# Shaping an antibody Fv against a bacterial biotin attachment protein

The target is a bacterial biotin attachment protein, or possibly one domain of it. The site is a surface of β-strands and adjoining loops, with a mixture of charged, polar and nonpolar side chains.

Target sequence: MAVIEVRLPQLGMGMVDGQVTQWLKSPGESVAAGEPLVAVDNGKATVEVESPATGRLRRIVVPTGATAPVGDVLAEIESA

Starting antibody Fv: VH: QVQLVQSGAEVRKPGASVTVSCKTSGYTFTSYDIVWVRQAPGQGLEWMGVINPKRGRAYFAQKFKGRVTLTRDTSTSTVFMELSSLRSDDTAIYYCARASRLSSGDTTTLGLDFWGQGTLVTVSS VL: DIVMTQSPLSLPVTPGEAASISCRSSQSDDPDFESYDLDWYLQKPGQSPQLLIYLISNRYTGVPHRFSGSGSGTEFTLKISRVEAEDVGVYYCMQVNPDLTFGQGTKVEIK

Predicted structure:
């Protein structure tokens, strides 16, 4: 069983951080690769970050409304 | 050195509004989110919401949407919590807290590492 | 909604005794699910909460070594190896679900 980190990607030129506006999954729920996982406001728009892997949402690091820098871990996925 | 200092106790009647301030010092104000938590008498801790002080954008627990507003003034390093349409069950101590990213090896989490002293808001007729 | 359930709610102790506080998360009914994050806070009488433990078992700066945290599945334990008078207060667990979610608290007091 592998742990896959979901990191905040750079979703726009000049983006340095993002604020989580909504988690679309809860810890323990199944998620497919490419499925929307979390909505993030980057200062210009709200964009959805997709799961990088198929598995189960293991842990949320950045709670609803909190801010993360680009490149920081938002959540972890456990895959088979 | 890091301090969060809140405004003093408030008494209000039902239907009124109240504003609690949280003045920060000893760190870069815009680099950390501020979380608000309340505690009714004899009760546990209840998360209310969070503000990003750099952008001034806030998010609220569903229970408080429509009644709570979080704002900030970057020139004074201060966050403000306003609660409107007060009810007797809003009587509580209101806390601000700094949200920090904490690490153990490669793993990170969020922790509320510095708290204000609390502000008692009493709602009575 | 996710709830954090603490046990016991009240814990009278004799100074020098060990104390143990449980916290259970409702994050999943799956017996194979492991929850990998939990914080502990202490609120001493008349004071604000203070962070004790993060990431299940890591003591925050300045927290005495008599405090330890552990967990398995969705159940977590805070232990105090030898309770001192300054340890009285209410202990809260907290987890991201995805909102910040606190347990109802365990009051530790000297009997």
């Amino acid at each position: 069983m592998a742990v896959i980190e979901v990191r905040l990607p750079q979703l726009g030129m000049g983006m340095v951080d993002g604020q989580v506006t909504q988690w679309l999954k809860s810890p323990g729920e199944s998620v497919a690769a490419g499925e929307p996982l979390v909505a993030v406001d980057n200062g210009k728009a709200t964009v959805e970050v997709e799961s990088p892997a198929t598995g189960r949402l293991r842990r949320i690091v950045v709670p609803t409304g909190a801010t993360a820098p680009v490149g920081d871990v938002l959540a972890e996925i456990e895959s088979a | 050195q890091v301090q969060l200092v809140q405004s003093g106790a408030e008494v209000r009647k039902p239907g009124a509004s109240v504003t609690v301030s949280c003045k920060t010092s000893g760190y870069t104000f815009t680099s950390y989110d501020i979380v608000w938590v309340r505690q009714a008498p004899g009760q546990g801790l209840e998360w209310m919401g969070v503000i990003n002080p750099k952008r001034g954008r806030a998010y609220f627990a569903q229970k408080f949407k429509g009644r709570v507003t979080l704002t900030r003034d970057t020139s004074t390093s201060t966050v403000f919590m306003e609660l409107s349409s007060l009810r007797s069950d809003d009587t509580a101590i209101y806390y601000c807290a700094r949200a920090s990213r904490l690490s153990s090896g490669d793993t990170t989490t969020l922790g509320l590492d510095f708290w204000g002293q609390g502000t008692l808001v009493t709602v009575s007729s | 909604d996710i709830v954090m359930t603490q046990s016991p709610l009240s814990l009278p102790v004799t100074p020098g005794e060990a104390a143990s506080i449980s916290c259970r998360s409702s994050q999943s009914d799956d017996p194979d699910f492991e929850s990998y994050d939990l914080d502990w806070y202490l609120q001493k009488p008349g004071q604000s909460p203070q962070l004790l433990i993060y990431l299940i078992s890591n003591r925050y700066t300045g927290v005495p070594h008599r405090f330890s945290g552990s967990g398995s599945g969705t159940e977590f334990t805070l232990k105090i190896s030898r309770v001192e008078a300054e340890d009285v207060g209410v202990y809260y667990c907290m987890q991201v679900n995805p909102d910040l979610t606190f347990g109802q608290g365990t009051k530790v007091e000297i009997k």

Residues are numbered sequentially along each chain. All structures and binding outcomes here come from computation, not measurement.

In the starting model, the heavy-chain loops H1 and H2 meet the target around Thr67, Asp17 and Asp41, while H3 reaches target Arg59 and Asp72. Light-chain L1 lies by target Pro27, Arg58 and Arg59, and L3 by target Trp23, Pro63 and Thr64. Each step is compared with the parent, the best design up to that point.

## Step 1

If the binder is given heavy-chain Lys54 to Leu and Thr107 to Asp, it is predicted to bind worse. Lys54, in H2, forms a salt bridge with target Asp17, which leucine only grazes. In H3, Asp107 puts a negative charge near target Glu76. Either the lost attraction or the new repulsion could be responsible, and the starting design remains the parent.

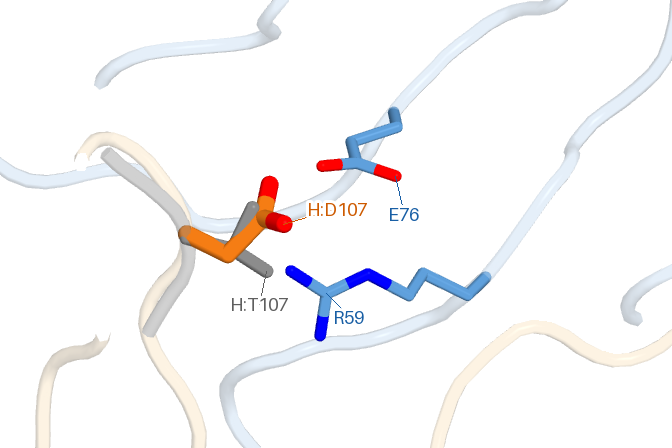
Heavy-chain Thr107 to Asp, with the old side chain in gray, the new one in orange, and target Arg59 and Glu76 in blue. These views use one predicted model apiece and draw its polar contacts as dashes; only those that persist from model to model count as bonds in the text.

## Step 2

Bearing heavy-chain Lys54 to Arg and Arg57 to Lys, the binder is expected to bind more strongly. Arg54 keeps the salt bridge to target Asp17. Lys57 retains the backbone hydrogen bond to target Gln19 but gives up arginine's packing and its bridge to target Asp41, which heavy-chain Arg55 takes over. The loop's net charge is unchanged, so the gain may come from how the charges are arranged. This variant becomes the parent.

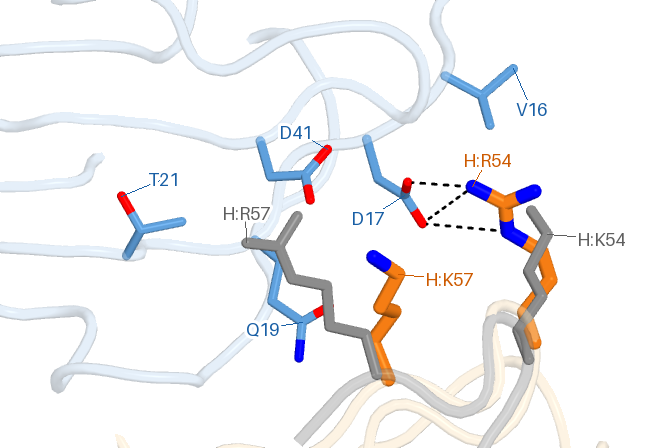
Heavy-chain Lys54 to Arg and Arg57 to Lys, near target Asp17, Gln19 and Asp41.

## Step 3

The variant with heavy-chain Arg54 to Thr and light-chain Asp99 to Gln is modelled to engage the target less strongly than the parent. Short, neutral threonine loses target Asp17, and neighboring heavy-chain Arg55 lets go of target Asp41. Light-chain position 99 hardly meets the target in either form, so the lost salt bridges are the likelier cause. Neither substitution is kept.

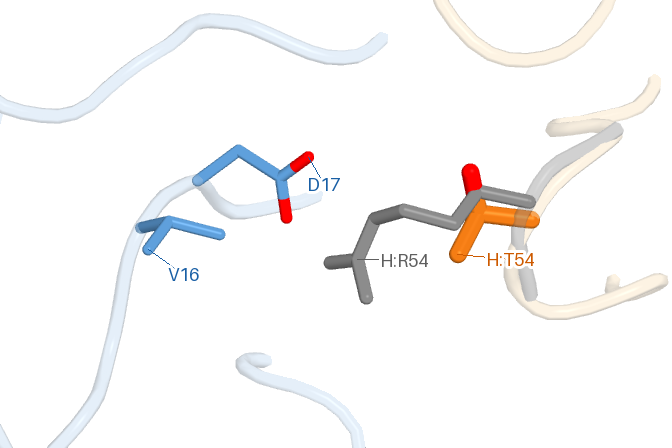
Heavy-chain Arg54 to Thr, beside target Val16 and Asp17.

## Step 4

Light-chain Asn97 to Ser and Pro98 to Ile make the binder superior to the parent in predicted binding. In L3, Pro98 rests against target Trp23 and shares a main-chain hydrogen bond with target Thr64. Isoleucine preserves these, reaches target Ser26 and adds backbone hydrogen bonding to Thr64, perhaps because it has the amide hydrogen that proline lacks. Ser97 makes only glancing contacts, though it may contribute, and light-chain Val96 loses touch with target Ile60. Both substitutions go forward.

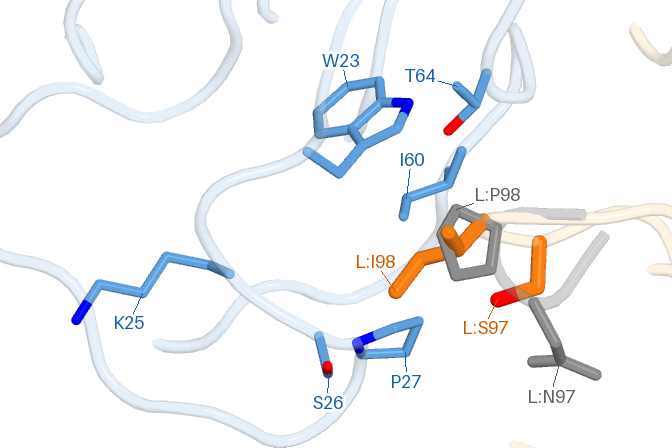
Light-chain Asn97 to Ser and Pro98 to Ile, with target Trp23, Ser26, Pro27 and Thr64.

## Step 5

Given heavy-chain Arg54 to Lys and Lys57 to Arg, the binder is expected to bind about as well as the parent. This restores the original H2, with position 54 still bridging to target Asp17 and position 57 to target Asp41. Heavy-chain Arg55 trades its Asp41 bridge for a hydrogen bond to the backbone of target Asn42. The advantage from step 2 is not evident in this background, suggesting that either basic residue can serve. The parent stays.

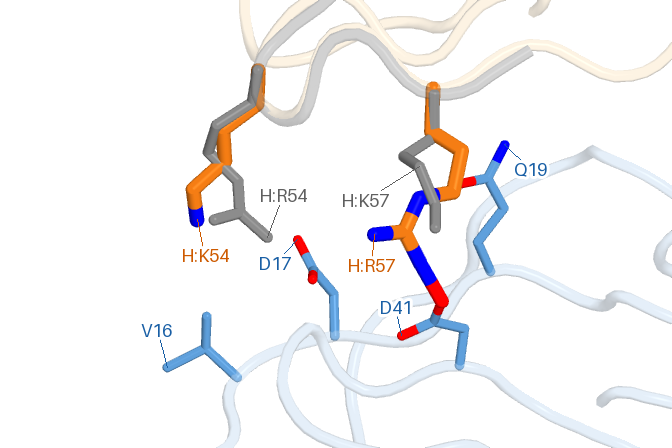
Heavy-chain Arg54 to Lys and Lys57 to Arg, facing target Asp17, Gln19 and Asp41.

## Step 6

Bearing heavy-chain Asp33 to Tyr and Thr108 to Asp, the binder is predicted to bind far less strongly. In the parent, Asp33 in H1 hydrogen-bonds to the backbone and side chain of target Thr67, while Thr108 in H3 leans on target Val61. The variant cannot be placed reliably on the target, so its contacts are unknown. A bulky ring in a close polar site and a charge beside valine are both plausible liabilities. The pair is dropped.

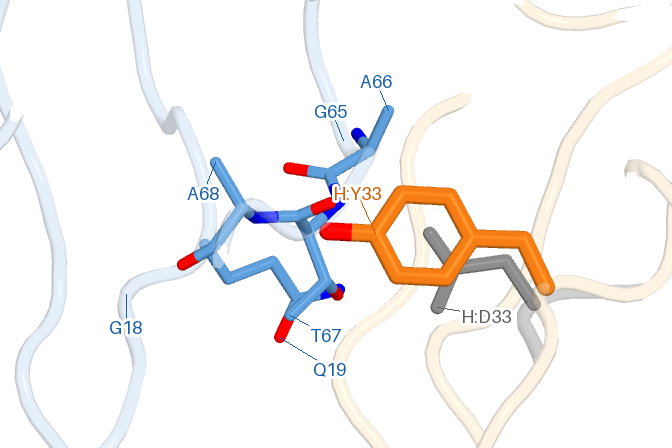
Heavy-chain Asp33 to Tyr, with the variant superimposed on the parent's pose, near target Gly65, Ala66 and Thr67.

## Step 7

The variant with light-chain Val96 to Ile and Ile98 to Asn is computed to engage the target about as strongly as the parent. Ile96 keeps target Pro63 and extends to target Ile60. Asn98 gives up the packing against target Trp23 and Ser26 but hydrogen-bonds to target Thr64 through its side chain. The gains and losses may cancel, and the parent is retained.

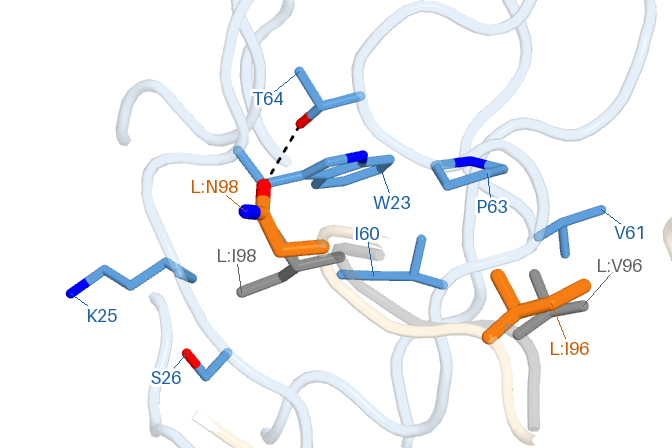
Light-chain Val96 to Ile and Ile98 to Asn, among target Trp23, Ile60, Pro63 and Thr64.

## Step 8

Light-chain Tyr36 to Leu and Ile98 to Leu leave the binder inferior to the parent in modelled binding. Leu36, in L1, still lies against target Arg58. Leu98 keeps target Trp23 and Thr64 while exchanging target Ser26 for Ile60. These contacts do not readily explain the decline, although a flat tyrosine ring may suit arginine better than leucine does. Neither substitution is kept.

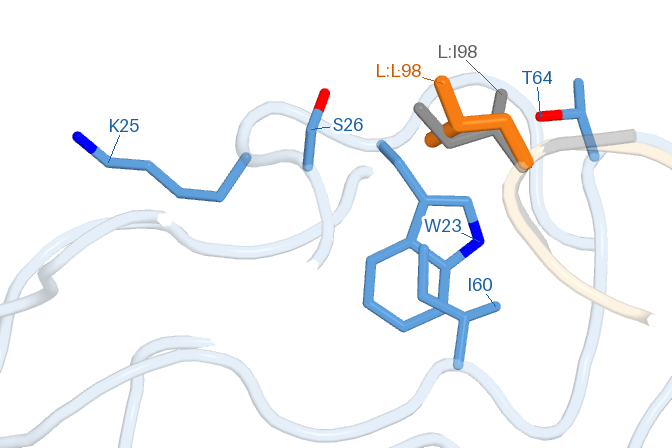
Light-chain Ile98 to Leu, with target Trp23, Ser26, Ile60 and Thr64.

## Step 9

If the binder receives heavy-chain Asp33 to His and Val50 to Leu, it is predicted to bind much worse. Histidine holds the backbone of target Thr67 but loses the hydrogen bond to its hydroxyl. Leu50 sits against target Gly65, as valine does. Further along H2, heavy-chain Arg55 loses its bridge to target Asp41, and heavy-chain Lys57 its backbone bond to target Gln19. Some new packing appears elsewhere, but the larger side chains may unsettle this polar network. The parent stands.

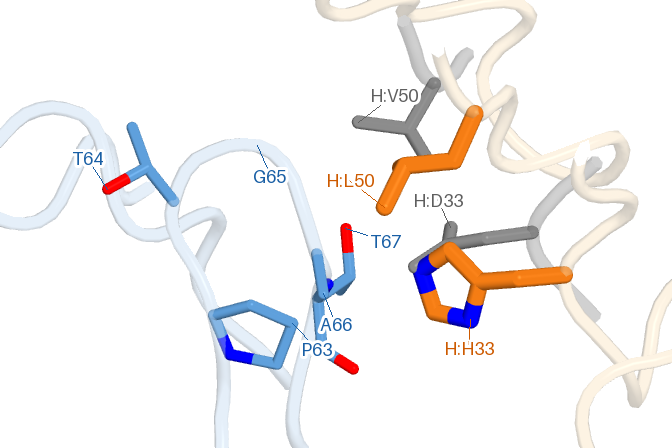
Heavy-chain Asp33 to His and Val50 to Leu, against target Gly65, Ala66 and Thr67.

## Step 10

Carrying light-chain Val96 to Phe and Ile98 to Gln, the binder is expected to bind far less strongly. Phe96 touches target Ile60 and Val61 as well as Pro63. Gln98 keeps target Trp23 but loses target Ser26 and part of the backbone bonding to Thr64. Since the variant with polar Asn98 holds level in step 7, the bulk of Phe96 is a reasonable suspect, though it is not tested alone. The variant is set aside.

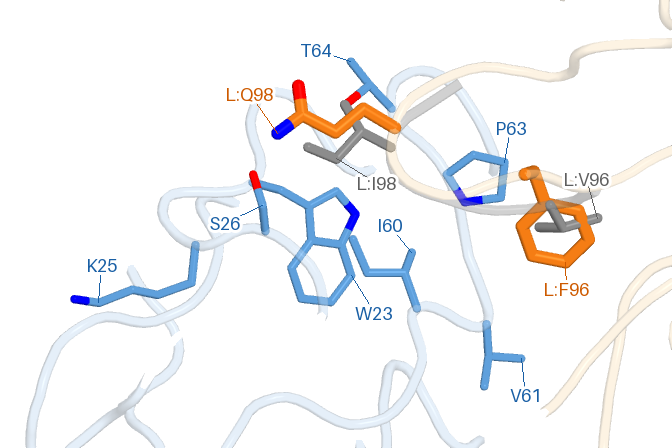
Light-chain Val96 to Phe and Ile98 to Gln, near target Trp23, Ile60, Val61 and Pro63.

## Step 11

The variant with heavy-chain Tyr59 to Pro and Thr109 to Asp is modelled to engage the target much more weakly than the parent. The Tyr59 ring in H2 spans target Gln19, Thr21 and Gly65, whereas proline reaches only Gly65 and may also strain the backbone. Heavy-chain position 109 merely brushes target Arg59 before and after, so the new acid gains no salt bridge. Losing the ring is the likelier cause, and the parent is unchanged.

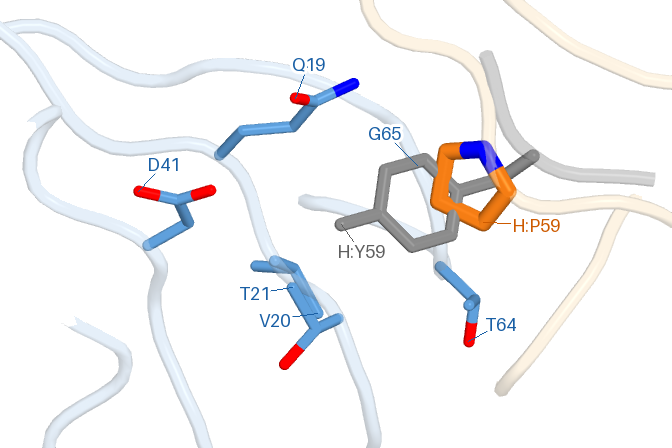
Heavy-chain Tyr59 to Pro, over target Gln19, Thr21 and Gly65.

## Step 12

Heavy-chain Arg54 to Gly and light-chain Ser97 to Ile make the binder far inferior in predicted binding. Glycine removes the salt bridge to target Asp17 and may loosen H2. Ile97 gains contact with target Pro27, which either fails to compensate or brings a cost of its own in L3. Both are discarded.

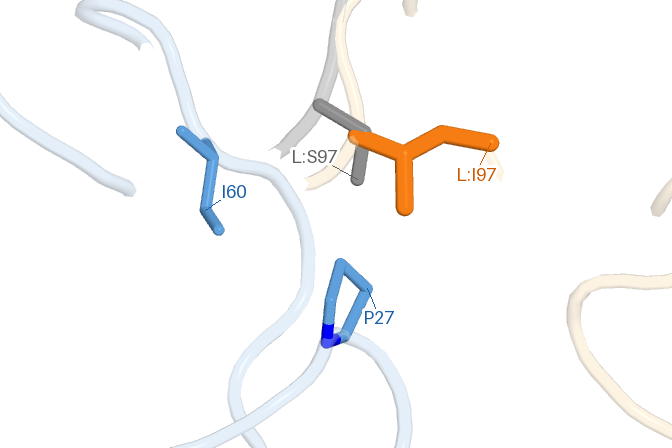
Light-chain Ser97 to Ile, beside target Pro27 and Ile60.

## Step 13

Given light-chain Phe33 to Leu and Ile98 to Phe, the binder is expected to bind better. Phe98 keeps the contacts with target Trp23, Ser26 and Thr64 and spreads onto target Pro27 and Ile60. Leu33 still covers target Pro27 and Gly28, although light-chain Gln27 leaves Pro27 and light-chain Asp30 loses its salt bridge to target Arg56. Fuller coverage of this largely nonpolar patch plausibly explains the gain, but the substitutions cannot be credited separately. This variant becomes the parent.

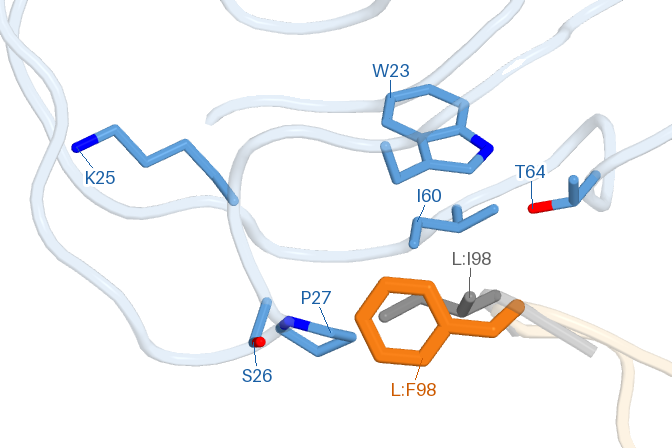
Light-chain Ile98 to Phe, among target Trp23, Ser26, Pro27 and Ile60.

## Step 14

Bearing heavy-chain Asp33 to Gly and light-chain Asp99 to Tyr, the binder is computed to bind far less strongly. No trustworthy model of this complex emerges, so only the old contacts can guide us. Glycine removes the carboxylate that holds target Thr67, while Asp99 only skims target Pro63. That points toward heavy-chain position 33, without excluding trouble from the large tyrosine. The parent stays.

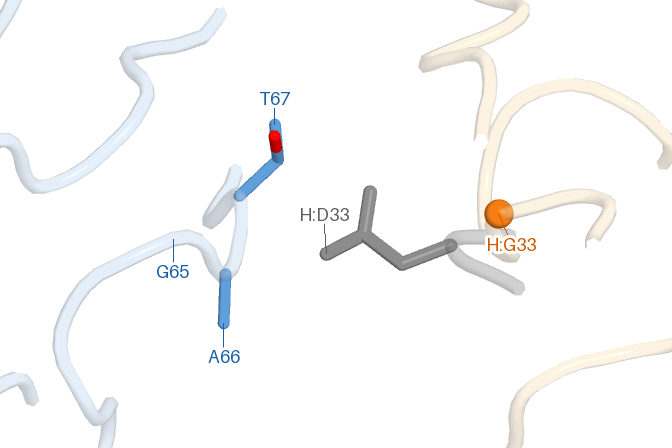
Heavy-chain Asp33 to Gly, next to target Gly65, Ala66 and Thr67.

## Step 15

The variant with heavy-chain Thr108 to Ser and light-chain Tyr36 to Leu is predicted to engage the target less strongly than the parent. Serine keeps the backbone hydrogen bond to target Arg59 but, lacking threonine's methyl group, no longer contacts target Val61. Leu36 again replaces the ring against target Arg58. Either change could matter, and the returning bridge from light-chain Asp30 to target Arg56 apparently does not make up for it. Neither is carried forward.

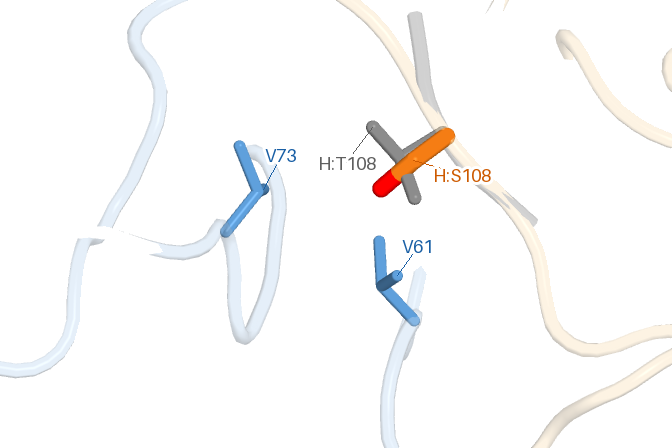
Heavy-chain Thr108 to Ser, with target Val61 and Val73.

## Step 16

Light-chain Tyr36 to Asp and Phe98 to His leave the binder inferior in modelled binding. Asp36 forms a salt bridge with target Arg58 but also sits near target Glu76, where repulsion may offset the benefit. The smaller, more polar His98 loses target Pro27 and some backbone bonding to target Thor64. The parent is retained.

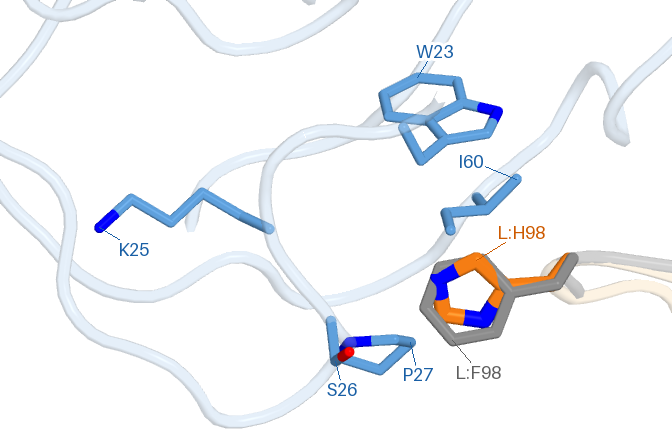
Light-chain Phe98 to His, near target Trp23, Ser26, Pro27 and Ile60.

## Step 17

If the binder is given heavy-chain Arg54 to Lys and light-chain Val96 to Tyr, it is predicted to bind much worse. Lys54 keeps its bridge to target Asp17, although heavy-chain Arg55 loses a hydrogen bond to the backbone of target Asp41. Tyr96 retains target Pro63 and adds packing and a hydrogen bond at target Val61, so the contacts alone do not explain so large a fall. Lysine is tolerated in step 5, and the resemblance to step 10 suggests that a ring is too bulky at light-chain position 96. The variant is dropped.

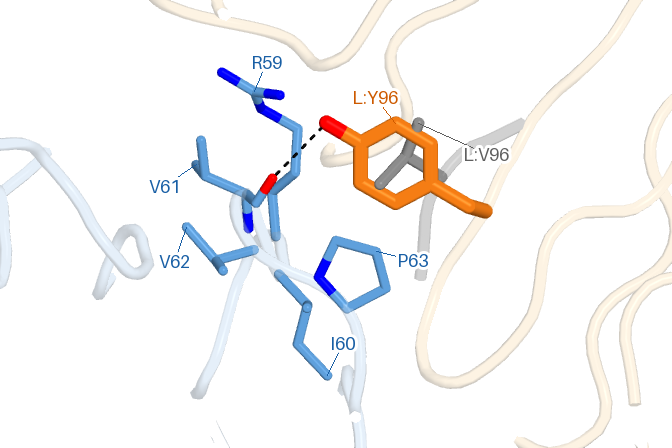
Light-chain Val96 to Tyr, alongside target Ile60, Val61 and Pro63.

## The resulting design

The best design comes from step 13 and is predicted to bind far better than the start, with a confidently modelled interface. It carries heavy-chain Lys54 to Arg and Arg57 to Lys, together with light-chain Phe33 to Leu, Asn97 to Ser and Pro98 to Phe.

Final sequence: VH: QVQLVQSGAEVRKPGASVTVSCKTSGYTFTSYDIVWVRQAPGQGLEWMGVINPRRGKAYFAQKFKGRVTLTRDTSTSTVFMELSSLRSDDTAIYYCARASRLSSGDTTTLGLDFWGQGTLVTVSS VL: DIVMTQSPLSLPVTPGEAASISCRSSQSDDPDLESYDLDWYLQKPGQSPQLLIYLISNRYTGVPHRFSGSGSGTEFTLKISRVEAEDVGVYYCMQVSFDLTFGQGTKVEIK

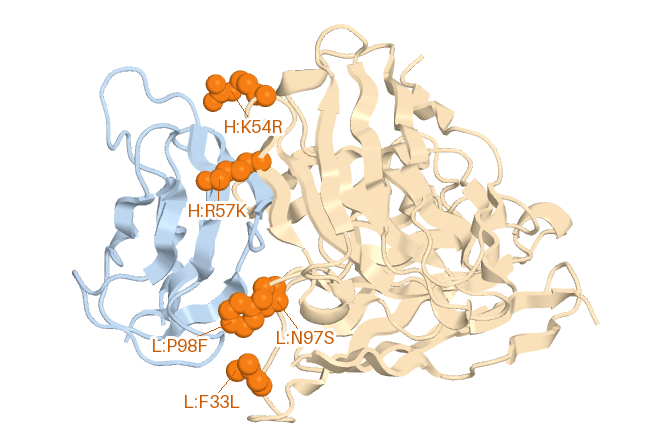
The whole final complex, with the target in pale blue, the binder in pale orange and the side chains that differ from the start as orange spheres.

## What this target wants from a binder

Because the substitutions come in pairs, preferences at single positions are inferences. On the heavy-chain side, the predictions favor basic residues at 54, 55 and 57, facing target Asp17 and Asp41, and aspartate at 33 to hydrogen-bond with target Thr67. They also favor keeping heavy-chain Tyr59 across target Gln19, Thr21 and Gly65, and heavy-chain Thr108 against target Val61.

On the light-chain side, they favor a large hydrophobic residue at 98, covering the target's Trp23, Pro27 and Ile60 patch while its backbone bonds to target Thr64. Phenylalanine, paired with light-chain Leu33, fares best there. Light-chain position 96 appears to suit valine or isoleucine against target Pro63, and position 36 tyrosine against target Arg58.

The predictions argue against replacing heavy-chain Asp33, removing the charge at heavy-chain 54, putting an aromatic ring at light-chain 96, or bringing an acid close to target Glu76. Added contacts alone are a poor guide, since several variants gain them and still fall in predicted binding.